Client: My target is an alpha/beta fold hydrolase from Micromonosporaceae: MTTDDMRVRSADGTALAVRRRGAGDPVLLLHGSGGGLHSWAQVAELLAGRYETWMPARRGYHPSDVPPGPKSFPDEVADVIAVLAAIGRPAHLVGGSYGATLALHVAATEPARLRSLAVFEPPLFAAGHTLAPLL

My starting design is a 78-residue minibinder: SDDDAPLKSVVMIFFGSDPEEVVEVYRDAIRELRRNGISVDIIPVEDPGDEFELEVDPNALSREDINEIYLLYRKQSQ

Predicted starting complex, target first:
């Protein structure tokens, strides 16, 4: 199965590094805090025979851009939407920890971009606060 | 075009937390999803290796894939 790295430009011009692996229907995998391109490597290996996995490094995690100043939750939502647009068709979305909170936000606001959603262990402390500006 | 079916269901899997607490923290997102006709399956797991039941959705990741992905996620999150 192939492994390929590309860059996706978010709405504010931030460049995101994205690793792709395998072939088939797209699965977008969102890492949590302390992660990176490597976070989903074993999952990508598991899925490579039947899915095309897309693994962005979130903004602030090399080799994605690290813009000056604080990042916001709406900026990261826009990043995910930019990657979904680069996929170009509805995708399966998977998110863990903070990536789960991002994925839930995307599903609640732009469900047409998704075929399915699975989220793992969304954090309990700030999640409702994170979603309040959306709703 | 059949692959463009709208999002029908969301699976939320978690370990150790009370289901009522998860629903309360994410209440606004869950309500919005349900307002759009999207079901939300909230799956507490007591042991990371445990299997769980999901309704079959041929347009979603299979139960087997979700379980294997979750097990690898848990393993790496320690």
């Amino acid at each position: 199965m192939t492994t390929d790295d590309m860059r996706v430009r978010s709405a504010d011009g931030t460049a995101l590094a994205v690793r792709r692996r395998g072939a088939g229907d797209p699965v977008l995998l969102l890492h949590g805090s302390g992660g990176g391109l490597h976070s989903w490597a074993q999952v990508a290996e598991l899925l490579a025979g039947r899915y095309e996995t897309w693994m962005p490094a979130r903004r602030g995690y090399h080799p994605s851009d690290v813009p000056p100043g604080p990042k916001s939750f709406p900026d990261e939502v826009a990043d995910v939407i930019a990657v979904l647009a680069a996929i170009g068709r509805p995708a399966h979305l998977v998110g863990g920890s903070y990536g789960a909170t991002l994925a839930l936000h995307v599903a609640a606001t732009e469900p047409a971009r998704l075929r399915s959603l699975a989220v793992f262990e969304p954090p309990l402390f700030a999640a409702g606060h994170t979603l309040a500006p959306l709703l | 075009s059949d692959d463009d079916a709208p999002l029908k269901s969301v699976v939320m899997i978690f370990f150790g937390s009370d289901p009522e607490e998860v629903v309360e923290v994410y209440r606004d997102a869950i309500r919005e999803l349900r307002r759009n006709g999207i079901s939300v399956d909230i799956i507490p797991v007591e042991d990371p290796g445990d299997e769980f039941e999901l309704e079959v959705d041929p347009n979603a990741l299979s139960r087997e894939d979700i379980n294997e992905i979750y097990l690898l996620y848990r393993k790496q999150s320690q």

How do they fit together?

Consultant: The binder's first strand pairs with the target's backbone at Leu117, Val119 and Glu121. Its first helix lies against a largely nonpolar patch around target Leu104 and Leu124, while its second covers target Val43, Leu46 and Phe120. All structures and binding effects discussed here are computed predictions, and none is measured.

Client: What does V25A do in the first helix?

Consultant: It is predicted to be beneficial. Binder Val25 rests against target Leu124 and Ala127, which alanine only grazes. Binder Tyr26 gains contact with target His105, and binder Val11 with target Ala118, though binder Val22 leaves target Leu124. The smaller side chain may let the helix settle better. This candidate becomes the baseline.

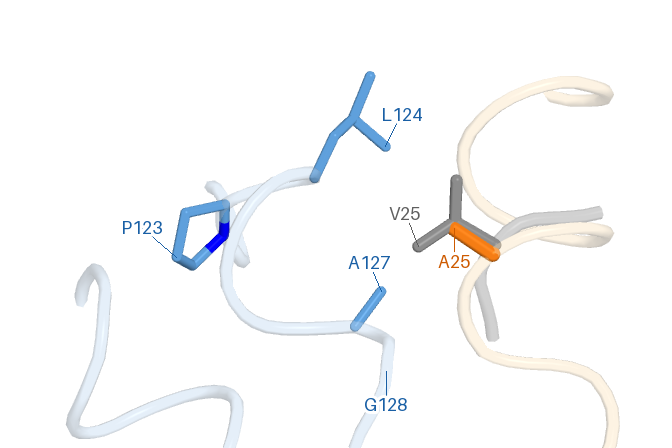
V25A is shown near target Pro123, Leu124 and Ala127, with the old side chain gray, the new one orange and target residues blue. In every panel, a dashed line is a polar contact in that particular model; the text follows the consensus of the predictions, so the two can differ.

Client: And A60L, in the loop before the second helix?

Consultant: That swap is predicted to be deleterious. Binder Ala60 lightly brushes target His92 and Ser116, and leucine makes fuller contact with Ser116. The loop may accommodate the bulk poorly, so the baseline keeps alanine.

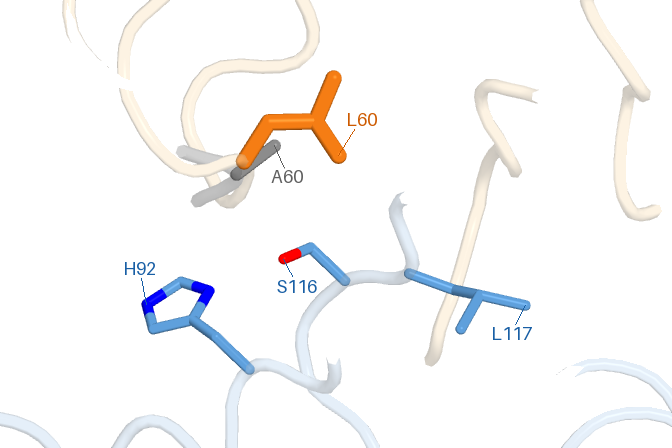
A60L is shown beside target His92, Ser116 and Leu117.

Client: What about E21K together with E68L?

Consultant: The pair is predicted to be neutral and is not carried forward. Lysine at binder position 21 loosens the contact with target Leu124, while leucine at 68 lies against target Leu46 as glutamate does. Their separate effects remain unknown.

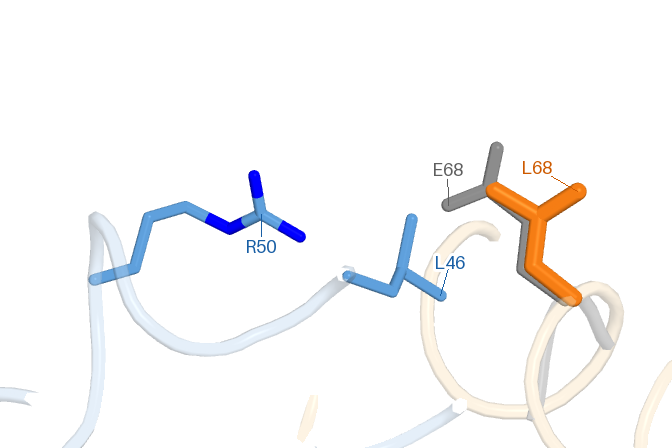
E68L is shown with target Leu46 and Arg50.

Client: How does D65S fare in the second helix?

Consultant: The prediction is deleterious. Binder Asp65 forms a salt bridge with target Arg50 and a hydrogen bond to target Tyr51. Serine, short and uncharged, loses both and only skims target Leu47, which probably explains the setback. Aspartate stays.

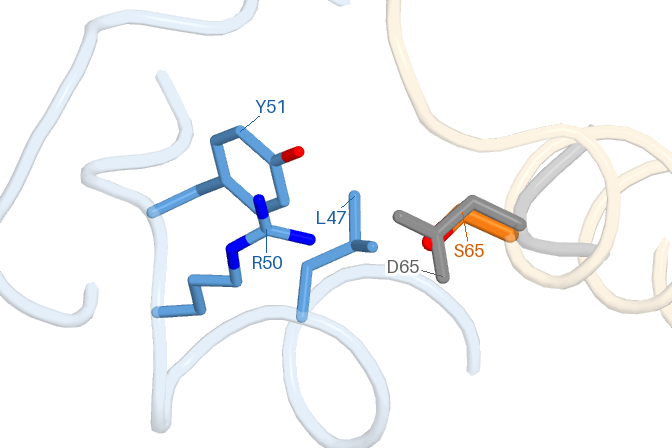
D65S is shown near target Leu47, Arg50 and Tyr51.

Client: Moving to the strand, what happens with I13S?

Consultant: It is predicted to be strongly deleterious. Both residues make backbone hydrogen bonds with target Val119 and Glu121 and touch target Phe120, so the contacts alone don't explain it. Plausibly, isoleucine's branched, nonpolar side chain supports the strand and covers that ring better.

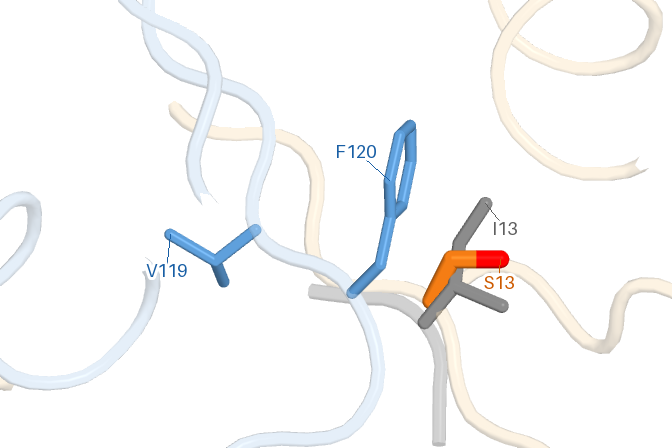
I13S is shown against target Val119 and Phe120.

Client: What does Y26F do?

Consultant: Removing that hydroxyl is predicted to be deleterious. Binder Tyr26 hydrogen-bonds to target Thr101 and the backbone of target Pro123. Phenylalanine retains contact with target Leu104, Pro122 and Ala127 and reaches Leu124 and Thr130, but can make neither bond. The hydroxyl seems to anchor the ring, and tyrosine stays.

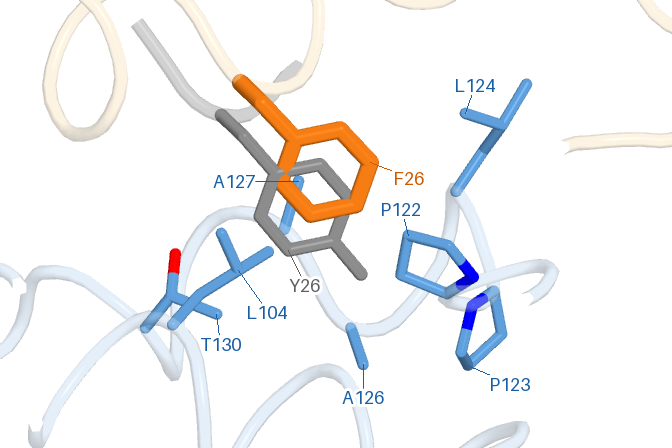
Y26F is shown among target Leu104, Pro122, Leu124, Ala127 and Thr130.

Client: And I13Y, back on the strand?

Consultant: This candidate is predicted to be deleterious, though less severely than the serine one. The backbone bonds and the contact with target Phe120 again persist. Tyrosine may supply some of the nonpolar surface that serine lacks while fitting less well than isoleucine, which the baseline retains.

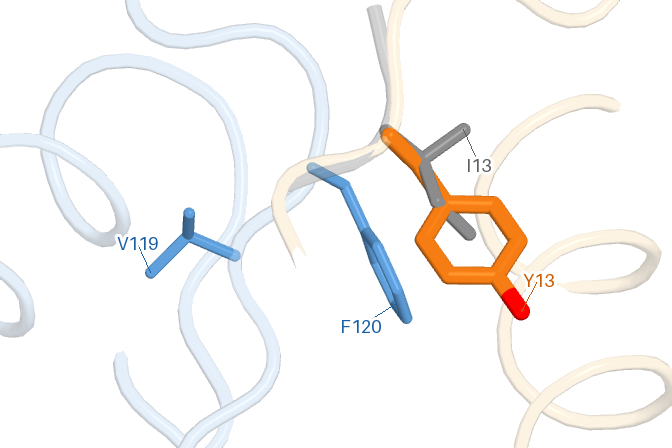
I13Y is shown with target Val119 and Phe120.

Client: What about P6A, near the binder's N-terminus?

Consultant: Its predicted effect is neutral. Proline only grazes target Leu114, and alanine is similarly marginal against target Leu114 and Arg115, suggesting that this position contributes little. The baseline is unchanged.

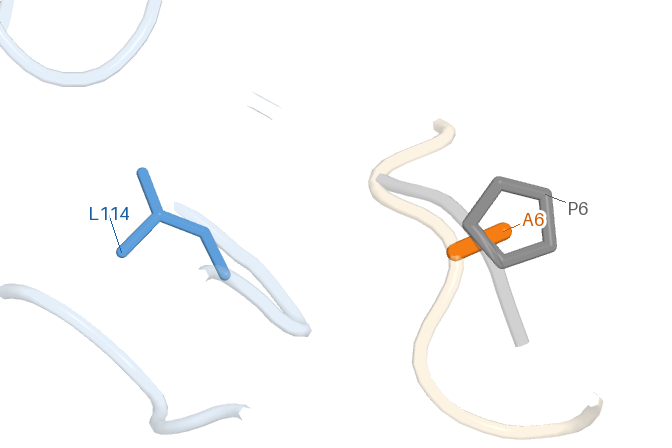
P6A is shown next to target Leu114.

Client: How does a candidate with L7K and I69L compare?

Consultant: It is predicted to be strongly deleterious and is dropped. Binder Leu7 nestles against target Pro111, Leu114 and Ser116, whereas lysine finds no lasting contact, although its neighbors gain some. Binder Leu69 meets target Val43, Leu47 and Phe120 just as isoleucine does. Losing the nonpolar anchor at 7 is the more visible suspect, but neither swap is isolated.

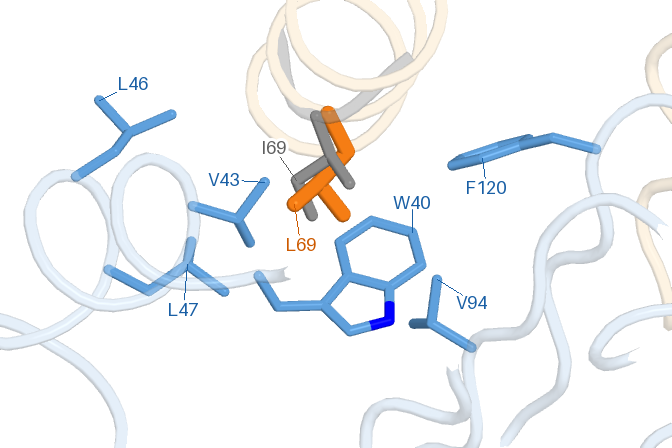
I69L is shown among target Val43, Leu46, Leu47 and Phe120.

Client: What happens with Y73R?

Consultant: A strongly deleterious effect is predicted. Binder Tyr73 sits against target Trp40, Gly96, Phe120 and Glu121 and hydrogen-bonds to the backbone of target Ser97. Arginine keeps most of those neighbors and adds a salt bridge with Glu121, but loses the Ser97 bond. Charge pairing apparently cannot replace the ring and its hydroxyl here, so tyrosine remains.

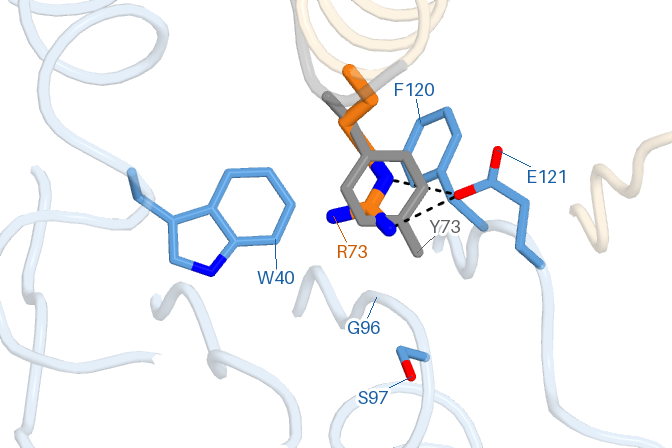
Y73R is shown with target Trp40, Gly96, Ser97, Phe120 and Glu121.

Client: And E32N in the first helix?

Consultant: That is predicted to be deleterious. Binder Glu32 lies along target Ala108 and Leu131, while the shorter asparagine merely brushes target Leu135. Binder Leu33 also loses target Ala108. Shorter reach and asparagine's weaker preference for helices could both contribute. Glutamate stays.

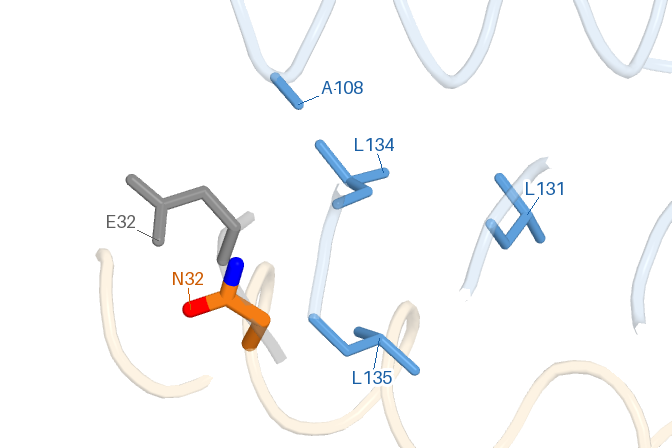
E32N is shown near target Ala108, Leu131 and Leu135.

Client: What does R74W do?

Consultant: The swap is predicted to be beneficial. Binder Arg74 forms a salt bridge with target Glu121, which tryptophan hardly reaches. Elsewhere, binder Val22 regains target Leu124 and binder Tyr26 loses target His105. These contacts offer no clear reason for the gain. The baseline now carries V25A and R74W.

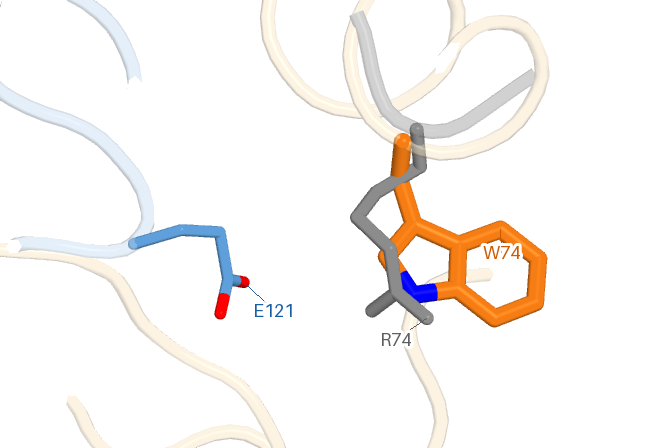
R74W is shown beside target Glu121.

Client: What about L7W combined with Y26L?

Consultant: Together they are predicted to be strongly deleterious. Binder Trp7 gives up leucine's contacts with target Pro111, Leu114 and Ser116, including a backbone bond to Leu114, and just skims target Arg115. Binder Leu26 loses tyrosine's hydrogen bonds and retains only target Ala127. One side chain may be too bulky and the other too small, but the blame cannot be divided. Neither is kept.

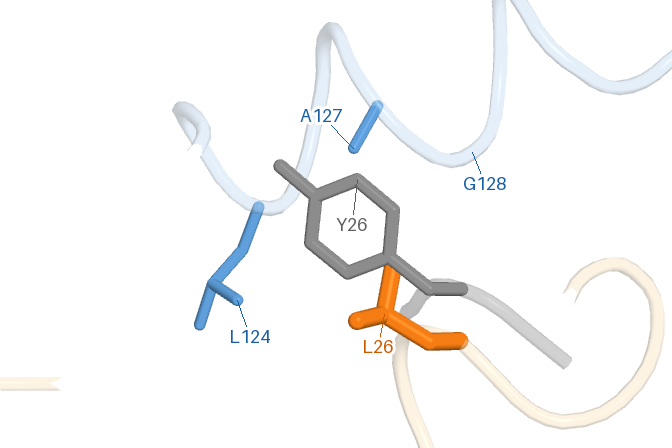
Y26L is shown near target Leu124, Ala127 and Gly128, with the old binder laid onto the new pose.

Client: How do A29H and N36Q fare together?

Consultant: This pair is predicted to be beneficial. Binder Ala29 scarcely reaches the target, whereas histidine fits against target Leu104, His105, Leu131 and Leu134 and hydrogen-bonds to His105. Binder Asn36 only grazes target Ala108, but the longer glutamine bonds to its backbone. Added reach may outweigh the contacts binder Glu32 loses with target Ala108 and Leu131, though neither swap can take the credit alone. Both join the baseline.

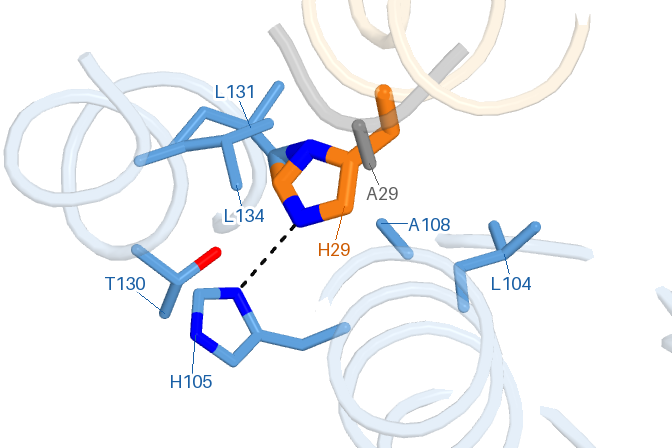
A29H is shown among target Leu104, His105, Leu131 and Leu134.

Client: What is the effect of N59R?

Consultant: It is predicted to be strongly deleterious, so asparagine stays. The backbone hydrogen bond to target Arg115 survives, and little else shifts: binder Ile66 loses target Ala118, and binder Glu32 regains target Ala108. Repulsion between the two arginines is possible, but the contacts don't establish a cause.

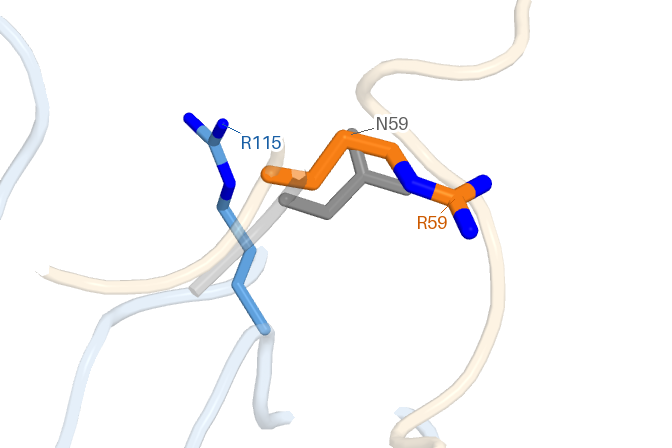
N59R is shown next to target Arg115.

Client: And D65E?

Consultant: The prediction is neutral. Glutamate preserves the salt bridge with target Arg50, lies against Arg50 and Tyr51, and adds a hydrogen bond to the latter. Considered alongside D65S, this suggests that negative charge matters more than exact length. The baseline keeps aspartate.

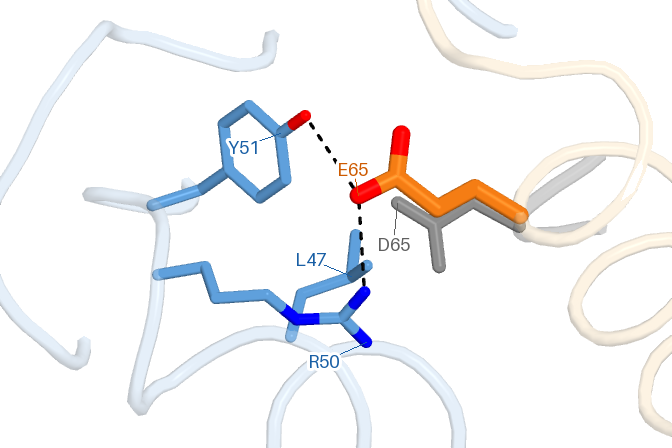
D65E is shown with target Leu47, Arg50 and Tyr51.

Client: Which design comes out best overall?

Consultant: The one carrying V25A, A29H, N36Q and R74W. It is predicted to be far better than the start, with a confidently modelled interface. Its sequence is: SDDDAPLKSVVMIFFGSDPEEVVEAYRDHIRELRRQGISVDIIPVEDPGDEFELEVDPNALSREDINEIYLLYWKQSQ

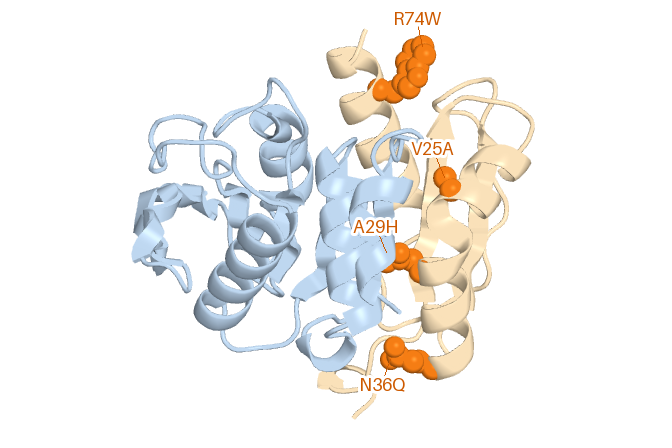
The whole final complex is shown with the target pale blue, the binder pale orange and the side chains that differ from the start as orange spheres.

Client: So what does this target want from a binder?

Consultant: The predictions favor a strand paired along target Leu117 to Glu121, with a branched, nonpolar residue like binder Ile13 against target Phe120. On the flanking helices, they favor binder Tyr26 and Tyr73, whose rings cover target surface while their hydroxyls can make hydrogen bonds, and an acid at binder position 65 facing target Arg50. A small residue suits binder position 25, and tryptophan is preferred to arginine at 74 for unclear reasons. Paired swaps more tentatively support binder Leu7 as a nonpolar anchor, and His29 with Gln36 for reach toward target His105 and Ala108.

On the binder, the predictions argue against arginine at 59 or 73, serine or tyrosine at 13, leucine at 60, asparagine at 32, and removing the hydroxyl at 26 or the charge at 65. An extra contact or salt bridge does not by itself ensure better predicted binding.